# Fitting a minibinder to the TRUD domain of pseudouridine synthase D

A phenylalanine stands out from one helix of the TRUD domain of *Aliivibrio fischeri* tRNA pseudouridine synthase D, an oily ring in a neighborhood rich in serine, asparagine and arginine. A 68-residue minibinder with three helices was modelled against this surface and then altered one variant at a time.

Target sequence: GVPNYFGSQRFGHEGNNVNEARRWGRDNVRTRDNSKRSFYLSAARSWIFNHIVSQRITEGYFSQPVDGDILLDRNDRIVNENVTSEESIQKIQNGELSITAALAGDNQLPTTGTALTLEQPHLDAEPDLMALIRGNRMRHERRAIEL

Starting binder: SEREREFDEMMKRFEKAFKEAEAEVEAEDGDEDDDEDDGERMQRILRLLDRRLGPGFFARLLELLQSQ

A model of the two together, with the target as the first chain:
């Protein structure tokens, strides 16, 4: 059952906040309740992010960069050249660079090649969540997959 | 249950973080015209939420909702 109808009644009656976020996107819900909007947007983007990360883990790419990846340095600056080089792999291992995945937004994913194939299908699989994200004019962001 | 208690605690943390993020965005803008670029304002709130709650917060919250 839903673990927390009692604790979740402000954000939905069914206790599955991802399904509520899908409904909001599908129905083009507009509200000034910014707490609920922020919650459902965060939930939607995290859900898609989690599936991207899960696929990378399953396919052996959690710590291994792939063609078309976007990395972040310690100052959160984008590194997108030579990402599969031995130098980049060593920097990922020692924490100087981070492999990322998308926090989805209205704009196109910046990944290419293999990295794009790891990300885009998860956005495509969630048309209602993407409708919520796009309807709220969210912009794509990169998030490190390793905490 | 333990999972229900954890979810309740996380929702309390979310509400506090949201109020703090909203107040910070309000102090930065000083502008009360809410019709301007609502998406950019929300994006800033979401970034502050991530910072305050940590990058694993929503991942854990979603796990609590998915499992039995």
């Amino acid at each position: 059952g839903v673990p927390n109808y009692f604790g979740s009644q402000r954000f939905g009656h069914e206790g599955n906040n991802v399904n509520e976020a899908r409904r909001w996107g599908r129905d083009n819900v507009r509200t000034r309740d910014n707490s609920k909007r922020s919650f459902y947007l965060s939930a939607a983007r995290s859900w898609i992010f989690n599936h991207i990360v899960s696929q990378r883990i399953t396919e052996g790419y959690f710590s291994q960069p792939v063609d078309g990846d976007i990395l972040l340095d310690r100052n959160d600056r984008i590194v997108n050249e030579n990402v599969t080089s031995e130098e980049s792999i060593q920097k990922i291992q020692n924490g100087e660079l981070s492999i990322t995945a998308a926090l989805a937004g209205d704009n196109q994913l910046p990944t290419t090649g293999t990295a794009l194939t790891l990300e885009q299908p998860h956005l495509d699989a969630e048309p209602d969540l993407m409708a919520l994200i796009r309807g709220n004019r969210m912009r794509h962001e990169r998030r490190a997959i390793e905490l | 249950s333990e999972r229900e208690r954890e979810f309740d605690e996380m929702m309390k943390r979310f509400e506090k973080a949201f109020k703090e993020a909203e107040a910070e965005v309000e102090a930065e803008d000083g502008d009360e015209d809410d019709d301007e670029d609502d998406g950019e304002r929300m994006q800033r709130i979401l970034r502050l939420l991530d910072r305050r709650l940590g990058p694993g917060f929503f991942a854990r919250l979603l796990e609590l909702l998915q499992s039995q």

Nothing here was measured at the bench: both the structures and the changes in binding came from computer prediction.

That ring, the target's Phe39, was surrounded by the binder's Met11, Phe14, Phe58 and Leu61. The binder's second helix reached target Arg37, Glu141 and Arg143, while its third ran past Trp47 and Asn17. Each variant was built from and compared with the template, the best design up to that point.

## L62R

The first replacement put arginine in place of the binder's Leu62, which lay on helix 3 against target Ser46 and Trp47. It was predicted to be very harmful. The binder could no longer be placed with confidence, so no new contacts could be read. A long, charged side chain probably fit poorly where leucine had covered part of the tryptophan.

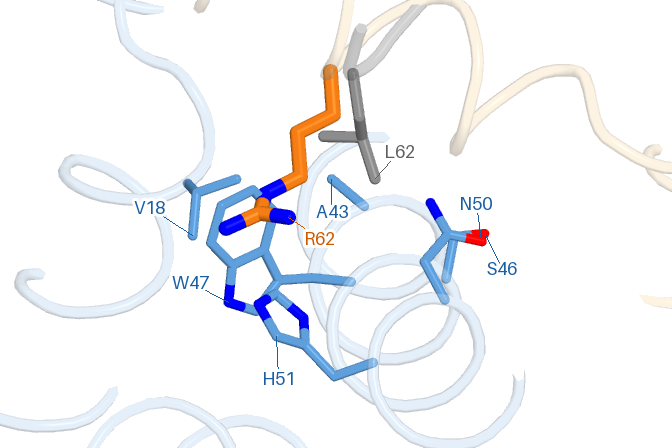
L62R laid onto the template's pose near target Ser46 and Trp47, with the old side chain gray, the new one orange and target residues blue. Only one of the repeated predictions is pictured each time, with dashes for its possible hydrogen bonds; a bond that most other predictions lack is treated as absent in the text.

## E15K and L64F

Binder Glu15, on helix 1, hydrogen-bonded to target Ser35, whereas Leu64 on helix 3 had no lasting contact. Changing them to lysine and phenylalanine was expected to hurt. Neither new residue held on to the target, the binder shifted, and its Leu46 left target Arg45. Lysine may have been unwelcome on this arginine-rich surface, but its effect could not be separated from the phenylalanine's.

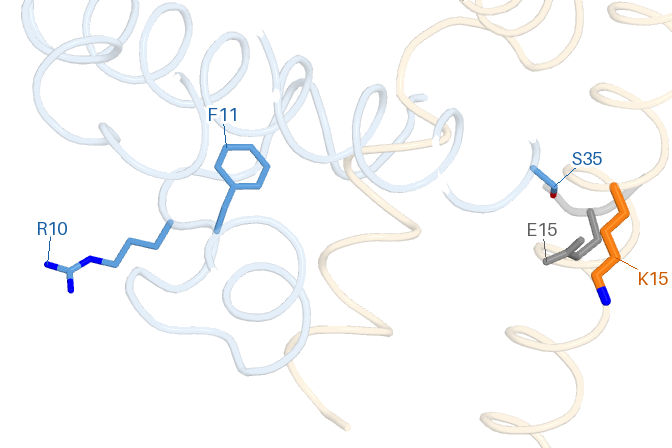
E15K with target Arg10, Phe11 and Ser35.

## D8Y and D38Y

Tyrosines replaced two binder aspartates: Asp8 on helix 1, hydrogen-bonded to target Asn4, and Asp38 on helix 2, in a salt bridge with Arg37. The prediction was that this would hurt badly. Tyr8 found no stable partner, and Tyr38 only grazed target Asn34 and Arg37. Binder Gln43 and Leu46 picked up target Met138, though Leu46 lost Arg45. Giving up polar pairings for poorly seated rings was a plausible cause.

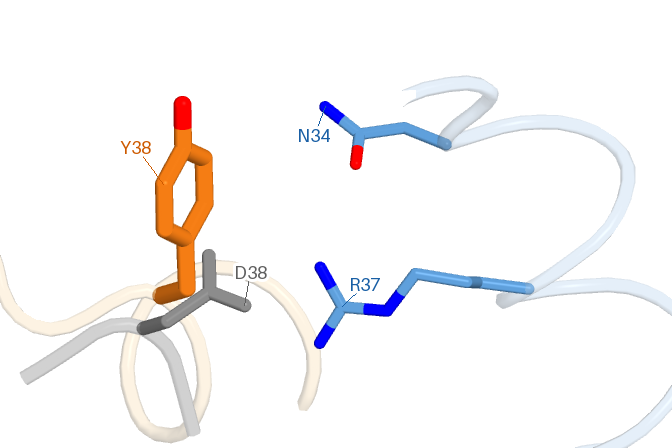
D38Y beside target Asn34 and Arg37.

## E4Y

Near the start of helix 1, binder Glu4 made no consistent contact with the target. Tyrosine there was predicted to be harmful. The ring merely brushed target Ser8, and the contacts offered no clear explanation for the setback.

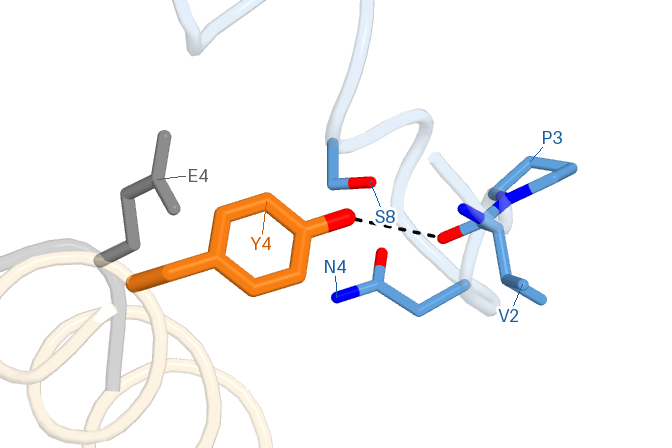
E4Y near target Pro3, Asn4 and Ser8.

## L62Y

Binder Leu62, the neighbor of target Ser46 and Trp47, next became tyrosine. This was expected to hurt, though less than arginine had. Tyr62 still leaned on Trp47 but lost Ser46, suggesting that a broad, rigid ring fit this space less well than leucine.

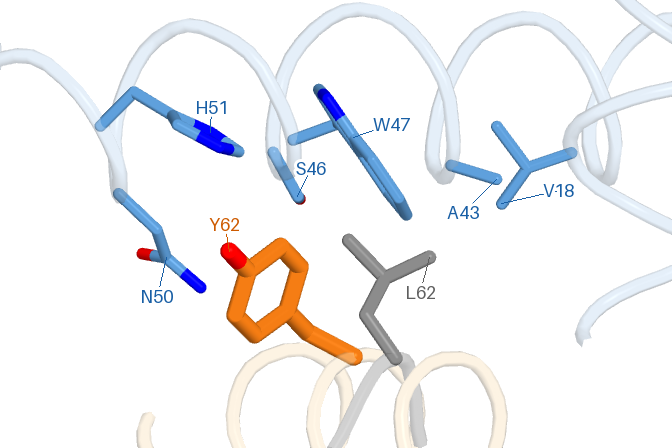
L62Y among target Ala43, Ser46, Trp47 and Asn50.

## E15F and F18I

This variant changed binder Glu15, the partner of target Ser35, to phenylalanine, and Phe18, which covered target Asn34, Ser35 and Ser38, to isoleucine. Together these helix 1 replacements were predicted to be very harmful. Phe15 reached target Tyr5, Phe6 and Ser35, but Ile18 hardly met the old ring's partners. On helix 2, Gln43 gained target Met138, while Met42 lost Asn34 and Leu46 lost Arg45. Isoleucine may have been too short to cover that patch, although it was never tried alone.

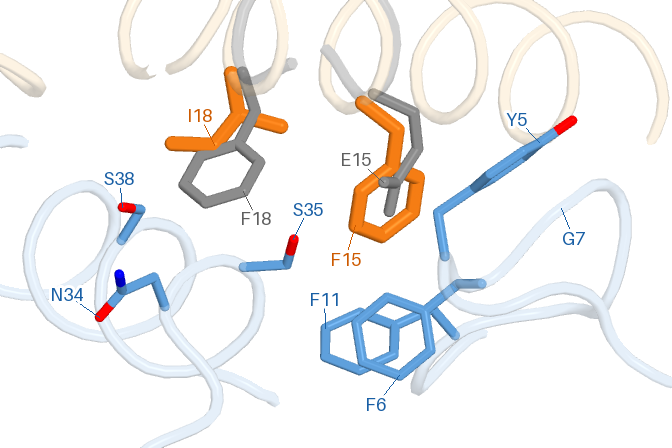
F18I and E15F with target Tyr5, Phe6, Asn34, Ser35 and Ser38.

## A59S

Binder Ala59 on helix 3 was only just within reach of target Asn50. Serine in its place was predicted to be helpful, and this variant became the template. The new hydroxyl hydrogen-bonded to Asn50, apparently turning a near miss into a polar contact with little added bulk.

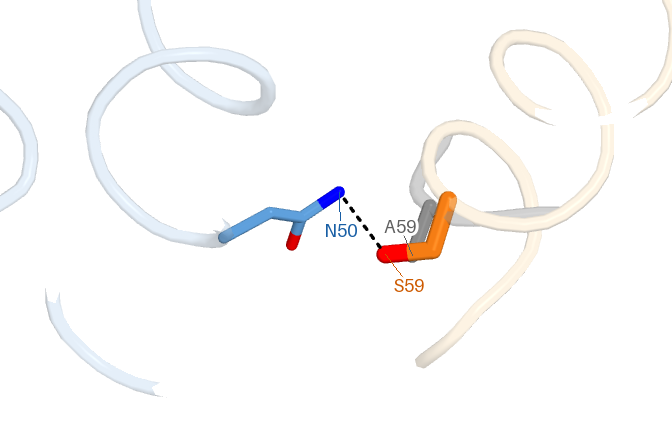
A59S next to target Asn50.

## E15I and L62T

Isoleucine took over from binder Glu15, bonded to target Ser35, and threonine from Leu62, which rested on Ser46 and Trp47. The pair was predicted to be harmless but no better, so the template stayed. Ile15 met target Phe11, and binder Phe14 gained Ser35. Thr62 kept Trp47 and hydrogen-bonded to target Asn17, so new contacts may have balanced those given up.

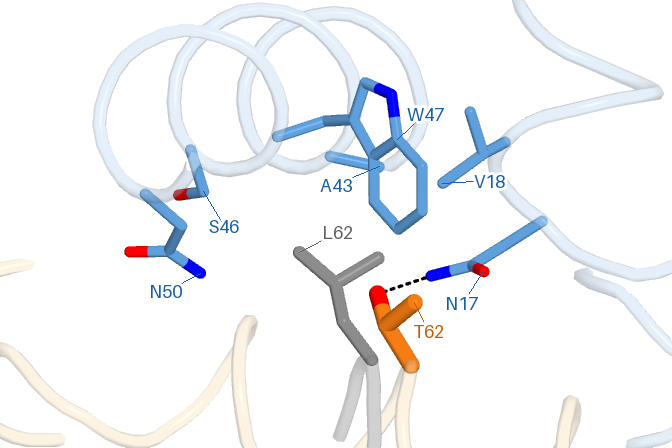
L62T with target Asn17, Ser46 and Trp47.

## Q43I and L49N

On helix 2, binder Gln43 lay along target Arg139, hydrogen-bonding to its backbone and to Glu141, while Leu49 skimmed Ser38 and Ser42. Replacing them with isoleucine and asparagine was expected to hurt severely. No reliable binding arrangement emerged. Losing the glutamine's bonds was a likely cause, though this variant could not clear the asparagine.

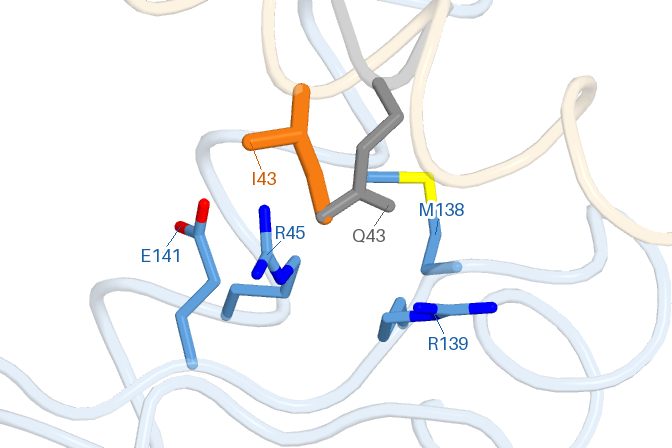
Q43I near target Met138, Arg139 and Glu141.

## E4D and S67N

Neither Glu4 on helix 1 nor Ser67 in the binder's tail had a persistent target partner. They became aspartate and asparagine, a pair predicted to be very harmful. The new residues also stayed clear of the target, so the contacts did not explain the result.

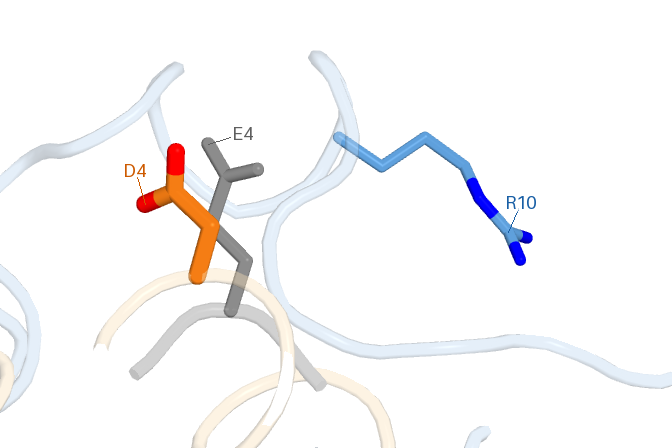
E4D with target Arg10.

## L61M

Binder Leu61 on helix 3, one of the residues around target Phe39, was exchanged for methionine. The prediction rated this harmless, with no gain, and leucine remained. Met61 touched the same ring, as might be expected of another flexible hydrophobic side chain of similar size.

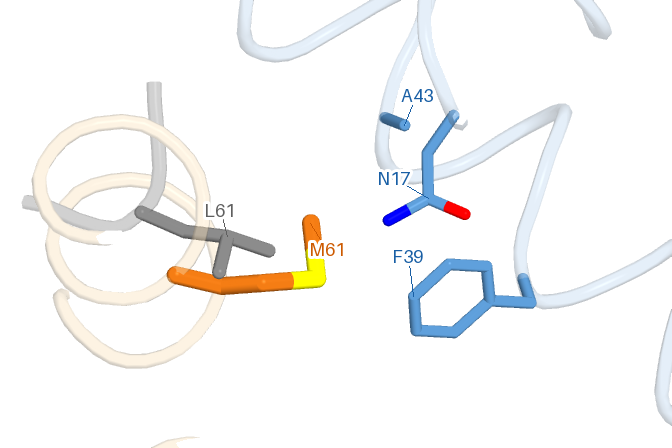
L61M with target Asn17, Phe39 and Ala43.

## Q43I

Here isoleucine alone replaced binder Gln43, with its bonds to target Glu141 and the Arg139 backbone. It was predicted to be very harmful, and again the binder's placement was uncertain. This replacement was therefore enough to cause a large predicted loss without L49N. Isoleucine has no side-chain donor or acceptor, which suggested that the glutamine's amide had anchored helix 2.

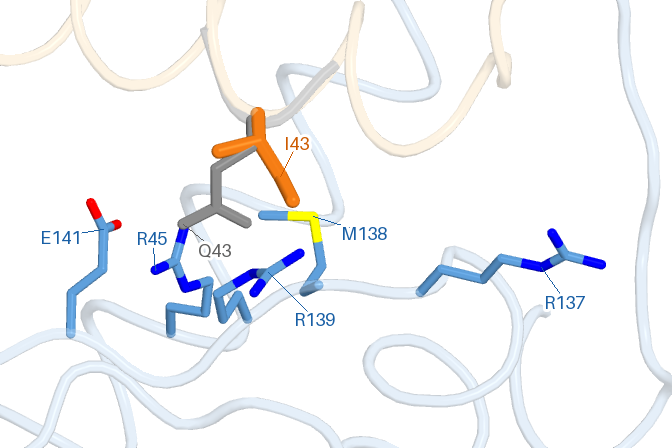
Q43I with target Arg45, Arg139 and Glu141.

## M42Q

Binder Met42 on helix 2 nestled among target Asn34, Arg37, Ser38, Leu41 and Met138. Glutamine was expected neither to help nor to hurt, and it was not kept. Gln42 stayed against Leu41 and Met138 and hydrogen-bonded to Arg37 and Ser38, but binder Asp38 lost its salt bridge to Arg37. The gains and losses may have cancelled out.

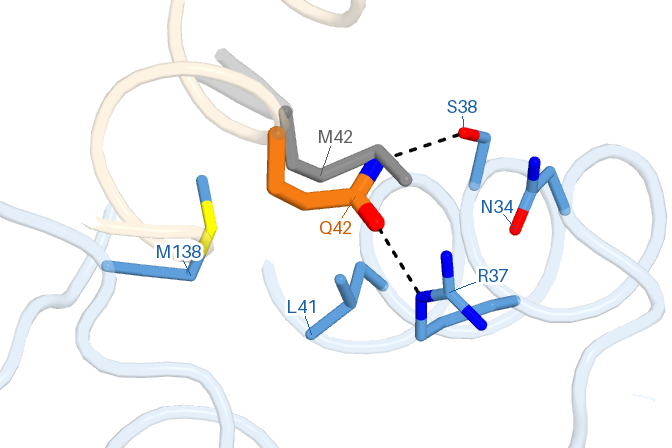
M42Q among target Arg37, Ser38, Leu41 and Met138.

## L61F and L62D

Two adjacent binder leucines changed: Leu61, on target Phe39, to phenylalanine, and Leu62, on Ser46 and Trp47, to aspartate. A harmful effect was predicted. Phe61 kept Phe39, while Asp62 turned to hydrogen-bond with the side chain and backbone of target Asn17. Binder Phe58 gained Ala43 and Leu65 moved from Asn17 to Asn16, but Met11 lost Phe39 and Gln66 lost Trp47. Uncovering the tryptophan may have outweighed the new bonds, though the larger ring at position 61 could also have contributed.

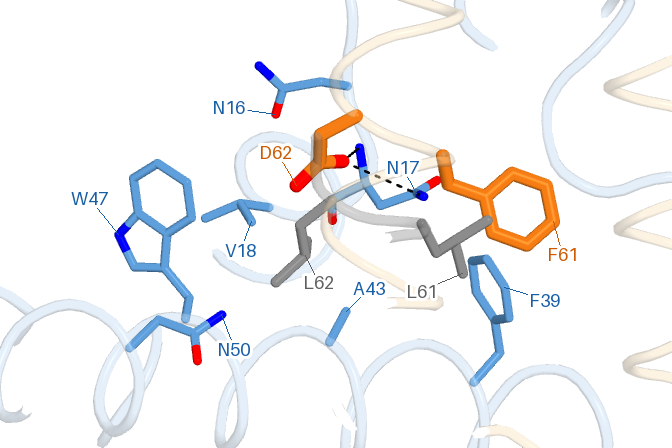
L62D and L61F with target Asn17, Phe39 and Trp47.

## E15I

Isoleucine was now tried by itself at binder Glu15, the hydrogen-bond partner of target Ser35. It was predicted to be harmless, and the template was unchanged. Ile15 made only glancing contact with Ser35, so that bond seemed dispensable. Its loss alone was thus unlikely to explain the earlier lysine and phenylalanine variants.

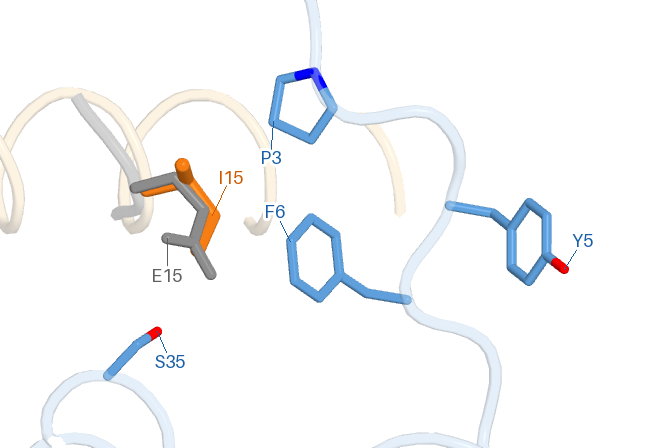
E15I near target Tyr5, Phe6 and Ser35.

## F58M and L65N

On helix 3, methionine replaced binder Phe58, which contacted target Phe39 and Ser42, and asparagine replaced Leu65, which lay against Asn17. The combination was expected to help, and it became the template. Met58 kept the ring's partners and extended to target Ala43 and Ser46. Asn65 hydrogen-bonded to the Asn17 side chain and to the backbones of Gly15 and Asn17. Binder Leu62 also gained Val18 and Ala43, and Phe14 gained Ser38.

A flexible chain may have followed the target helix more closely, while an amide suited the polar loop edge. Neither replacement was tried separately, so the credit belonged to the pair.

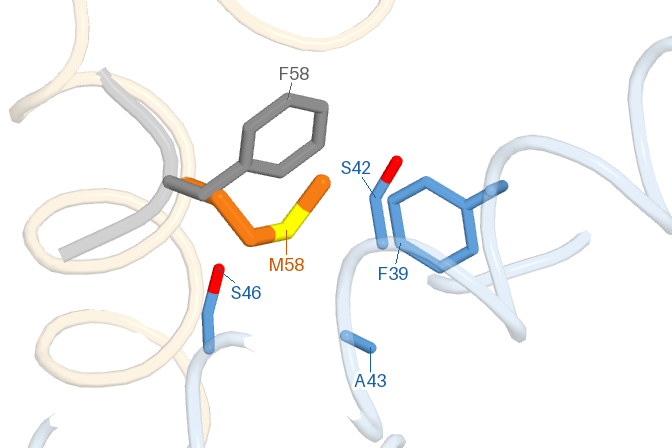
F58M with target Phe39, Ser42, Ala43 and Ser46.

## G56S

Binder Gly56, at the start of helix 3, lightly touched target Leu147. Serine was predicted to be harmless without helping, and glycine stayed. Ser56 made the same faint contact, its hydroxyl apparently finding no partner on the target.

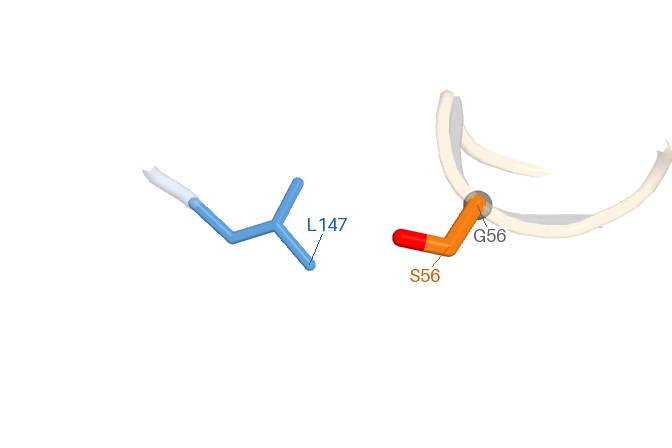
G56S beside target Leu147.

## What the predictions favored

The best design carried A59S, F58M and L65N, all on helix 3. Its interface was modelled with confidence, and it was predicted to bind far better than the starting design.

Final binder: SEREREFDEMMKRFEKAFKEAEAEVEAEDGDEDDDEDDGERMQRILRLLDRRLGPGFMSRLLELNQSQ

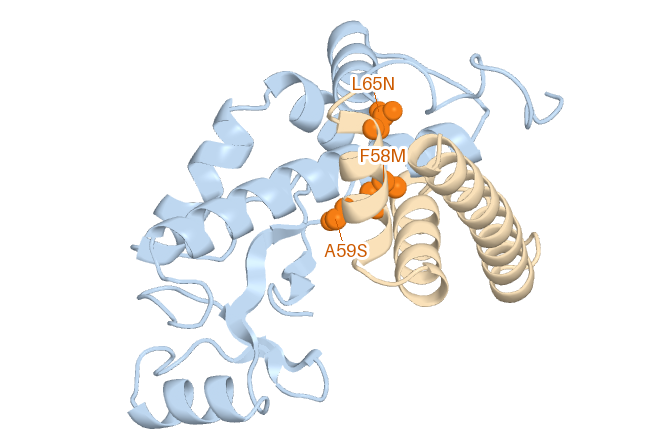
The final complex, with the target pale blue, the binder pale orange and the side chains that differ from the start shown as orange spheres.

The predictions favored a hydrophobic center around target Phe39, supplied by binder Met11, Phe14, Met58 and either leucine or methionine at position 61. Binder Phe18 covered target Asn34, Ser35 and Ser38. Beside target Trp47, position 62 was best left as leucine or another compact, uncharged residue: threonine was tolerated alongside E15I, whereas arginine, tyrosine and a pair containing aspartate were disfavored.

Around that center, the predictions favored well-matched polar groups. Binder Gln43 offered an amide to target Arg139 and Glu141, Ser59 a small hydroxyl to Asn50, and Asn65, introduced with Met58, an amide to Gly15 and Asn17. Binder Asp38, Arg47 and Asp50 paired with target Arg37, Glu141 and Arg143, though none was tested alone. Positions 15, 42 and 56 allowed some latitude.

The clearest choices to avoid were isoleucine at position 43 and a long charged or bulky side chain at 62. Variants that removed Phe18, swapped both Asp8 and Asp38 for tyrosine, or altered the seemingly idle Glu4 were also predicted to hurt.